Recognition of a sulfur relay protein by a nanobody

The target was a sulfur relay protein of the TusE/DsrC/DsvC family from Thermodesulfobacteriota, and the sequence used may represent one domain of it. The site was a largely helical surface on which aromatic side chains lay among acidic and basic ones.

Target sequence: MTSIESTGQPALILCTEDGTEIEFDEEGYFMDETQWSEAVCRKLAAQCGLTEMQDQHWKVLYAYREFYAYNGRAPLNKHLKSATGMSVLEMERLFPGGLKNGARRLCGLPNPKTCQ

The binder was a 115-residue nanobody with this starting sequence: QLQLVESGGGLVQAGGSMRLSCAASRNIRYSMMGWHRQAPGKQRELVAKIFLRSPDYADSVKGRFTISRDNTKNTVYLQMNSLKVEDTAVYYCAAVALETLSKYWGQGTQVTVSS

Predicted complex (target, then binder):
């Protein structure tokens, strides 16, 4: 089995309308979290089949960002439930890839493996 | 980019009530809003914060203070009841713009509780 080594280079680049290049790691997380915006988020969501962002989507994504801003770490499902008023199942159904593999990437927080 | 203006402070007797207001220069629907206070010689401390409809309070003010928001007026409020002399401080409105994670502060409003 041949492994492809990552050298820390971006695995994906998204160009915005103003020509800004946004870099993502090999797992699809922002390398520079300050580059997150609703516009960038919409582009990423469309790539996974979520072509129309509704208020419920933004509620969940901003619940992630709020918890991170206050605590310095990503929320657990119980924190998301409390903030949004939705069940875990409801939130999982909103995103292709659910919470862990969908919303967690779309919310713009850093890769959990880097623990930053 | 986001400006916060506090109002409503002043002098109040112990046991009394006061409401602080914080007007934001733009939409605060997806902002974490809060009130902090700084008494003379002490560090600034969080008093209350609110995101969407979920408030959170410092233990020292639970049951006496209520944070609320009116998104149509871009305003957050702090209702302070059963005021104590130790509540005397400069109260600051704070916001975290959750799109950028940037923090913003108001200029502060003095609350003085006399015995």
């Amino acid at each position: 089995m041949t492994s492809i080594e990552s050298t820390g280079q971006p695995a994906l680049i998204l160009c915005t309308e103003d020509g800004t290049e946004i870099e993502f790691d090999e797992e699809g997380y922002f390398m520079d979290e300050t580059q997150w915006s609703e516009a960038v988020c919409r582009k990423l969501a469309a790539q996974c089949g979520l072509t129309e962002m509704q208020d419920q989507h933004w509620k969940v994504l901003y619940a992630y960002r709020e918890f991170y801003a206050y605590n310095g770490r990503a929320p657990l499902n119980k924190h998301l439930k409390s903030a949004t008023g939705m069940s875990v199942l409801e939130m999982e159904r909103l995103f292709p890839g659910g919470l862990k593999n969908g919303a967690r990437r779309l919310c713009g927080l850093p890769n959990p493996k880097t623990c930053q | 980019q986001l400006q916060l203006v506090e109002s409503g402070g002043g002098l109040v007797q112990a046991g009394g009530s006061m409401r602080l207001s914080c007007a934001a220069s733009r939409n605060i629907r997806y902002s974490m809003m809060g009130w902090h206070r700084q008494a003379p010689g002490k560090q600034r401390e969080l008093v209350a914060k609110i995101f969407l409809r979920s408030p959170d309070y410092a233990d020292s003010v639970k049951g006496r203070f209520t944070i609320s928001r009116d998104n149509t007026k871009n305003t957050v409020y702090l209702q302070m009841n059963s005021l104590k002399v130790e509540d005397t401080a400069v109260y600051y409105c704070a916001a975290v713009a959750l799109e950028t994670l940037s923090k913003y502060w108001g200029q502060g409003t003095q609350v003085t509780v006399s015995s």

All structures and binding effects described here were inferred by computation, and none was observed experimentally. Residues are numbered sequentially along each chain, without an antibody numbering scheme.

All three binding loops, CDR1 to CDR3, met the target at the outset. The binder's Tyr30, Phe51 and Leu98 gathered around target Tyr62, while its Arg29 and Lys49 formed salt bridges with target Asp55 and Glu66, respectively. Each trial made a substitution in the best design so far, called the reference, and was judged against it.

The first trial, p.Glu99Arg, reversed a charge in CDR3. The glutamate had rested against target Trp36 and Ser37 and hydrogen-bonded to the backbone of Glu38, close to that residue's negative charge, while its own backbone bonded to target Arg65. The result was a predicted loss, and the complex could not be modelled with confidence. Arginine may have exchanged repulsion from Glu38 for repulsion from Arg65, giving up a hydrogen-bond acceptor as well.

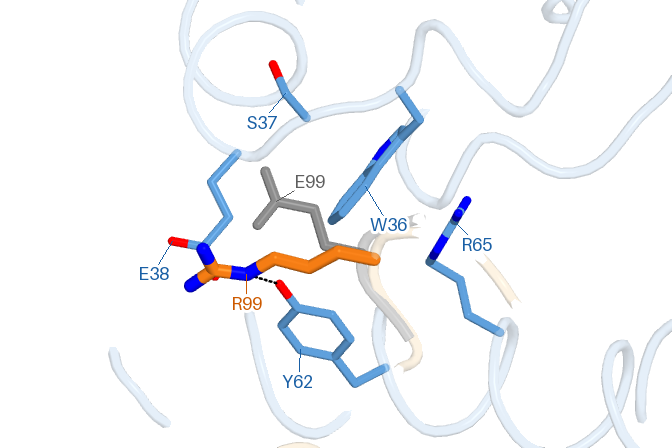
The p.Glu99Arg substitution, with the old side chain in gray, the new one in orange, and target Trp36, Ser37, Glu38, Tyr62 and Arg65 in blue. The close-ups each come from a single predicted structure, whose polar contacts are dashed; some don't hold up in repeat predictions, and the text doesn't count them.

In CDR2, p.Arg53Ala shortened a residue that had no lasting contact with the target. It brought a predicted gain and was carried forward. Alanine made no steady contact either, although binder Met32 now reached target Tyr70. Removing a long, charged side chain may have let the loop settle, but the contacts did not establish a cause.

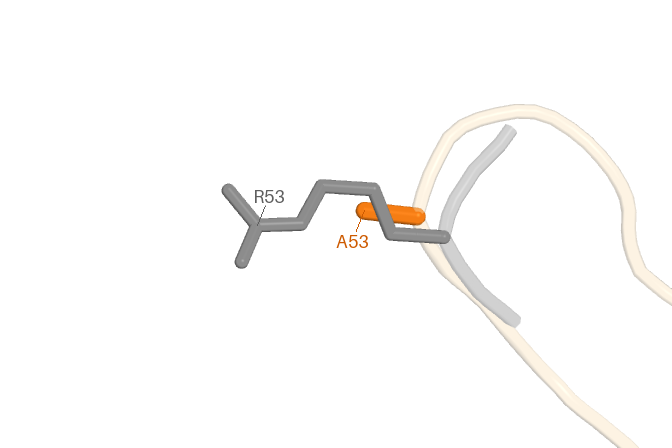
The p.Arg53Ala substitution, with no target residue near enough to be drawn.

The substitution p.Leu101Phe enlarged a CDR3 residue that lay against target Tyr68. A predicted gain made this design the reference. Phenylalanine kept Tyr68 and added target Arg65 and Ala69, while binder Glu99 picked up target Tyr62 and lost both its Ser37 contact and its bond to Glu38. The broad ring probably covered the helix surface more fully than leucine had.

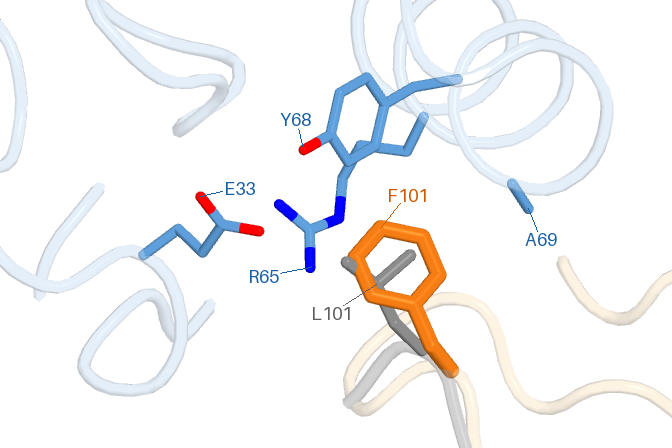
The p.Leu101Phe substitution beside target Arg65, Tyr68 and Ala69.

Next, p.Ser54Phe replaced a CDR2 serine that hydrogen-bonded to the backbone of target Ser82. The predicted loss was large, and no reliable binding arrangement emerged. A phenyl ring cannot stand in for a hydroxyl in a hydrogen bond, and it may have been too bulky so near the target's main chain.

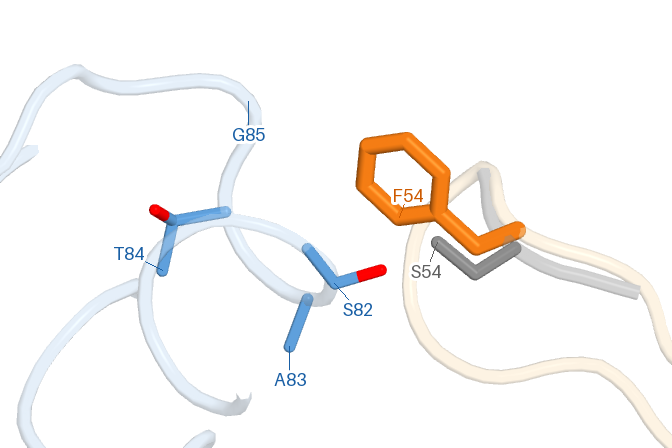
The p.Ser54Phe substitution beside target Ser82, Ala83, Thr84 and Gly85.

With p.Phe101Arg, a charged chain took the place of the ring covering target Arg65, Tyr68 and Ala69. A large predicted loss followed, leaving the binder's placement uncertain. Leucine and phenylalanine had both offered this patch a nonpolar surface, whereas arginine probably brought an unwelcome positive charge next to Arg65.

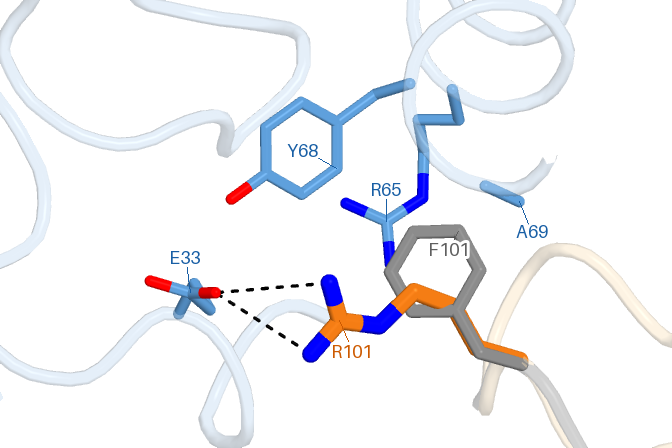
The p.Phe101Arg substitution with target Glu33, Arg65, Tyr68 and Ala69.

The trial of p.Lys49Gly removed a CDR2 side chain that, in the current reference, leaned on target Tyr70 without its initial salt bridge. This gave a predicted loss. Glycine had no steady partner, and the neighboring contacts shifted: binder Leu52 gained target Ala63 and Glu66, including a backbone hydrogen bond to the latter, but binder Phe51 lost target Tyr62 and Ala63, and binder Tyr30 lost target Lys59. The lysine may therefore have helped to hold the aromatic contacts in register.

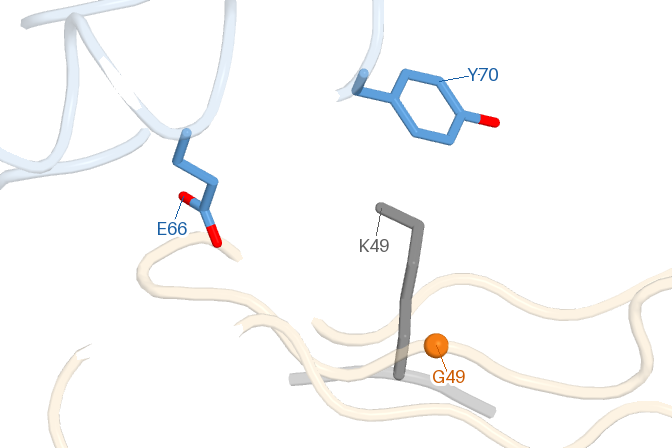
The p.Lys49Gly substitution near target Glu66 and Tyr70.

In CDR3, p.Leu98Met altered a residue nestled against target Tyr62, Arg65 and Glu66, with a backbone hydrogen bond to Arg65. The outcome was a predicted loss. Methionine kept that bond but traded packing against Arg65 for target Ala69. Binder Met32 also parted from target Glu66, and binder Phe51 from target Ala83, suggesting that the longer chain disturbed the surrounding fit.

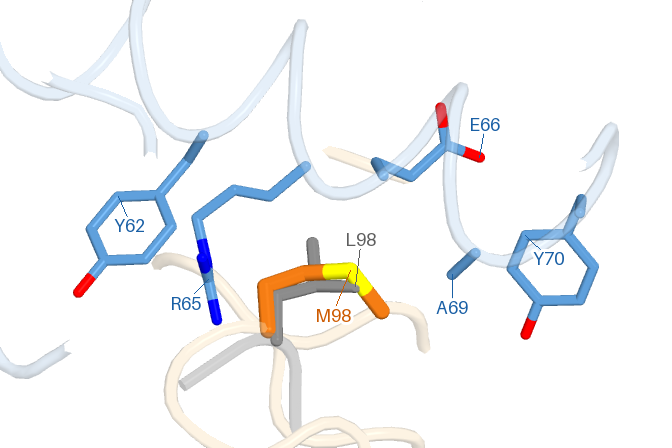
The p.Leu98Met substitution among target Tyr62, Arg65, Glu66, Ala69 and Tyr70.

The same leucine, seated on target Tyr62, Arg65 and Glu66, was exchanged for its isomer in p.Leu98Ile. Here the predicted loss was large, with no dependable model of the complex. Isoleucine matches leucine in size but branches nearer the backbone. Together with the methionine result, this implied that the position selected for shape as well as hydrophobicity.

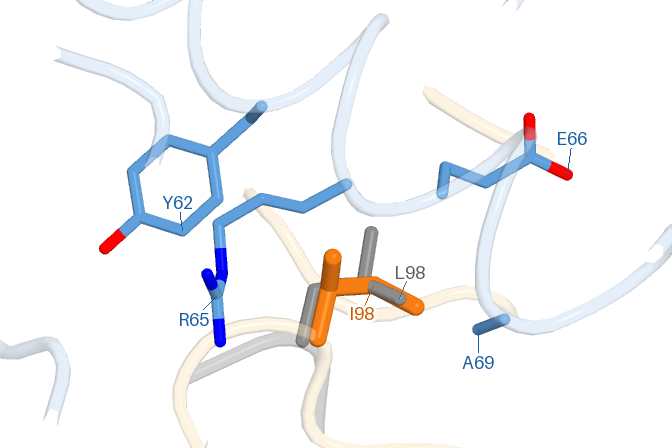
The p.Leu98Ile substitution among target Tyr62, Arg65, Glu66 and Ala69.

The substitution p.Leu52Trp put an indole ring where a CDR2 leucine had touched target Lys59. It produced a large predicted loss, and the new contacts could not be assigned with confidence. Tryptophan may have needed more room than the position allowed.

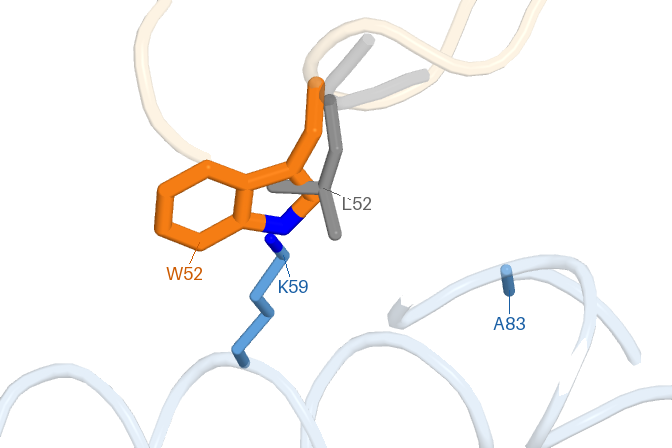
The p.Leu52Trp substitution near target Lys59 and Ala83.

In CDR1, p.Tyr30Phe took the hydroxyl off a ring lying against target Trp58, Lys59 and Tyr62. Predicted binding was essentially unchanged, and the reference kept tyrosine. Phenylalanine made the same contacts, and the salt bridge from binder Lys49 to target Glu66 reappeared. The ring seemed to supply most of what this position contributed.

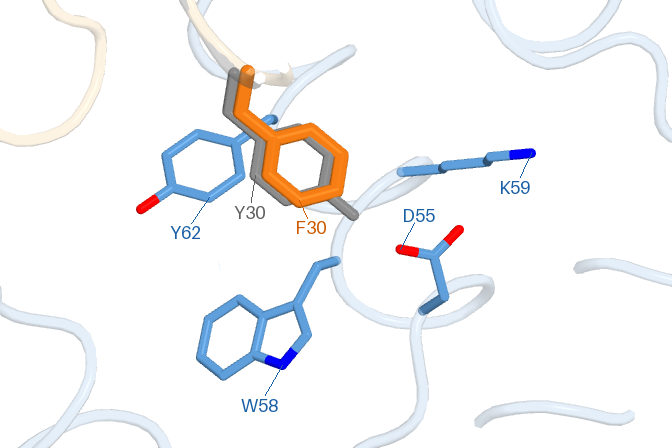
The p.Tyr30Phe substitution with target Asp55, Trp58, Lys59 and Tyr62.

An aliphatic side chain replaced an aromatic one in p.Phe51Ile, at a CDR2 position that spanned target Tyr62, Ala63, Glu66 and Ala83. The design suffered a large predicted loss and could not be placed reliably on the target. The smaller, branched isoleucine probably could not cover the same breadth of surface.

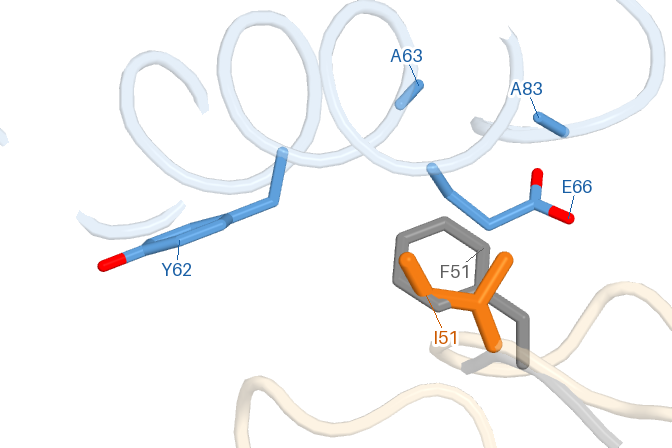
The p.Phe51Ile substitution facing target Tyr62, Ala63, Glu66 and Ala83.

With p.Leu52Val, the leucine touching target Lys59 was shortened by one carbon. The predicted loss was large, and the bound geometry remained unresolved. Since both a larger and a smaller residue had fared poorly, leucine's particular reach and branching appeared to matter, whether for that contact or for the shape of the loop.

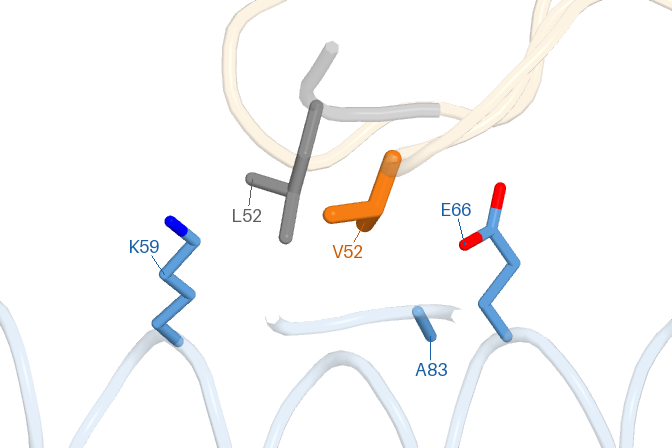
The p.Leu52Val substitution near target Lys59, Glu66 and Ala83.

The trial of p.Met32Ser introduced a small polar residue in CDR1, where methionine had rested on target Glu66 and Tyr70. It yielded a large predicted gain and became the reference. Serine stayed in contact with both residues and hydrogen-bonded to each, and binder Lys49 regained its salt bridge with Glu66. Elsewhere, binder Glu99 exchanged target Tyr62 for Ser37, and binder Arg29 came near the like charge of target Lys59. A compact hydroxyl probably suited the carboxylate and phenol groups better than methionine, which could donate a side-chain hydrogen bond to neither.

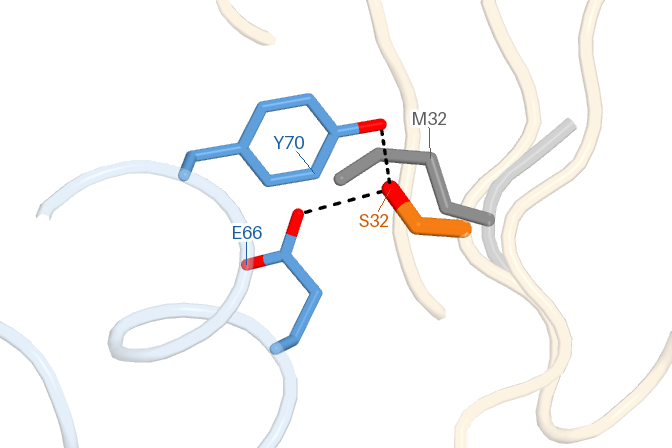
The p.Met32Ser substitution beside target Glu66 and Tyr70.

In p.Phe51His, an imidazole replaced the phenyl ring set against target Tyr62, Ala63, Glu66 and Ala83. A large predicted loss resulted, without a trustworthy bound structure. Histidine is aromatic but smaller and more polar, and isoleucine had been nonpolar but not flat, so the position seemed to need a ring that was both broad and nonpolar.

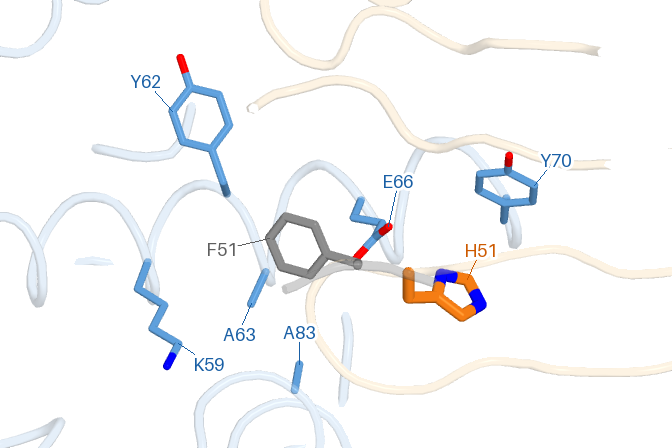
The p.Phe51His substitution facing target Tyr62, Ala63, Glu66 and Ala83.

The substitution p.Met33Val changed a CDR1 residue with no persistent target contact. There was neither a clear predicted gain nor a loss, and methionine was retained. Valine likewise did not engage the target, which suggested that this side chain played little direct part in recognition.

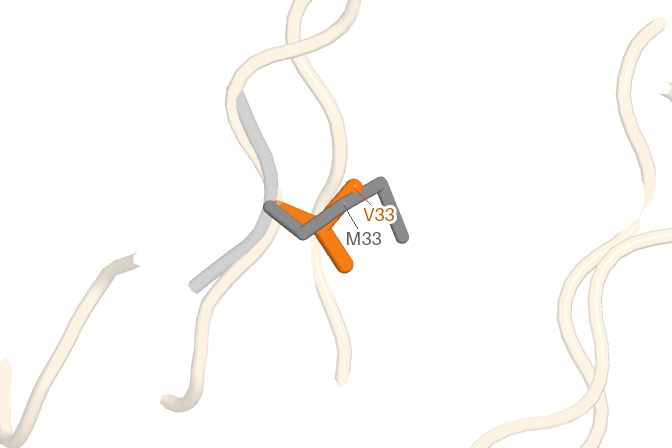
The p.Met33Val substitution, with no target residue close enough to appear.

In CDR3, p.Val96Thr introduced a hydroxyl at a residue that only grazed target Ala69 and Tyr70. The prediction stayed about level, so the reference stood. Threonine brushed the same residues, and binder Tyr30 gained a hydrogen bond to the backbone of target Asp55. So marginal a contact apparently tolerated either of these similarly shaped side chains.

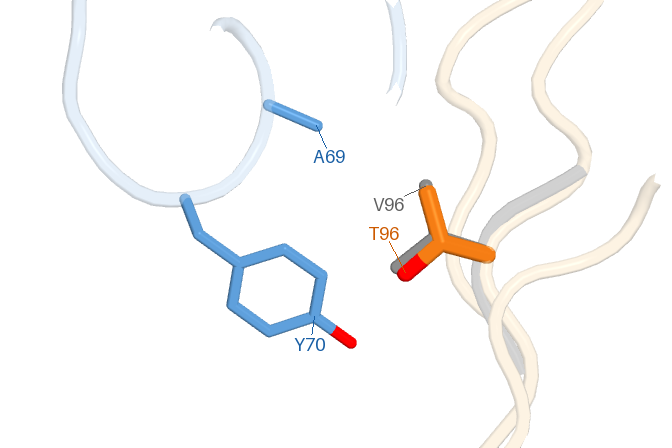
The p.Val96Thr substitution near target Ala69 and Tyr70.

With p.Arg29His, histidine replaced the CDR1 arginine that formed a salt bridge with target Asp55 while lying near target Lys59. Predicted binding hardly moved, and arginine was kept. Histidine made no steady contact, while binder Tyr30 bonded to the backbone of Asp55. The lost attraction may have been offset by that bond or by relief from the repulsion of Lys59.

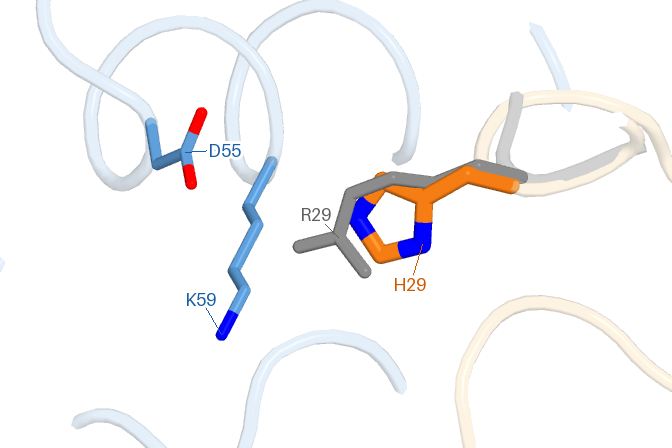
The p.Arg29His substitution near target Asp55 and Lys59.

The best design overall was p.Met32Ser/p.Arg53Ala/p.Leu101Phe, which had a confidently modelled interface and a large predicted gain over the starting nanobody.

Final sequence: QLQLVESGGGLVQAGGSMRLSCAASRNIRYSSMGWHRQAPGKQRELVAKIFLASPDYADSVKGRFTISRDNTKNTVYLQMNSLKVEDTAVYYCAAVALETFSKYWGQGTQVTVSS

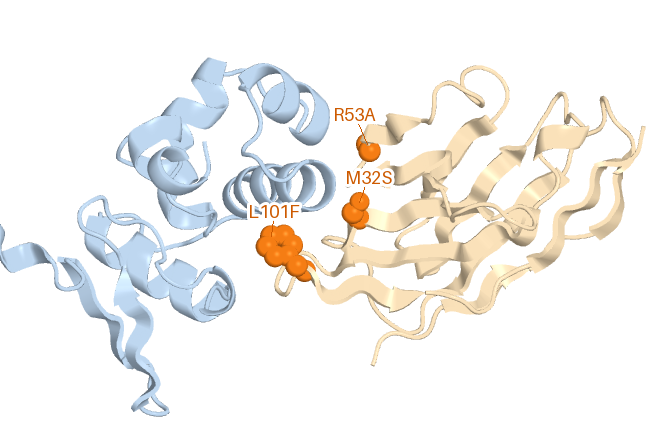
The whole final complex, with the target in pale blue, the binder in pale orange, and the side chains that differ from the start as orange spheres.

Taken together, the predictions favored a closely fitted nonpolar cluster around target Tyr62, with polar partners for target Glu66 and Tyr70. On the binder, that meant phenylalanine at 51, leucine at 98 and an aromatic ring at 30, either tyrosine or phenylalanine, flanked by leucine at 52 against target Lys59. Serine at 32 and lysine at 49 supplied the hydrogen bonds and salt bridge at Glu66 and Tyr70. Phenylalanine at 101 best covered target Arg65, Tyr68 and Ala69, while glutamate was preferred at 99, alanine at 53 and serine at 54. Binder positions 29, 33 and 96 each tolerated the one alternative tried.

The predictions disfavored arginine at binder position 99 or 101, a bulky ring at 54 and glycine at 49. They also weighed against reshaping 51, 52 or 98, where even exchanges between hydrophobic residues brought predicted losses, most of them large.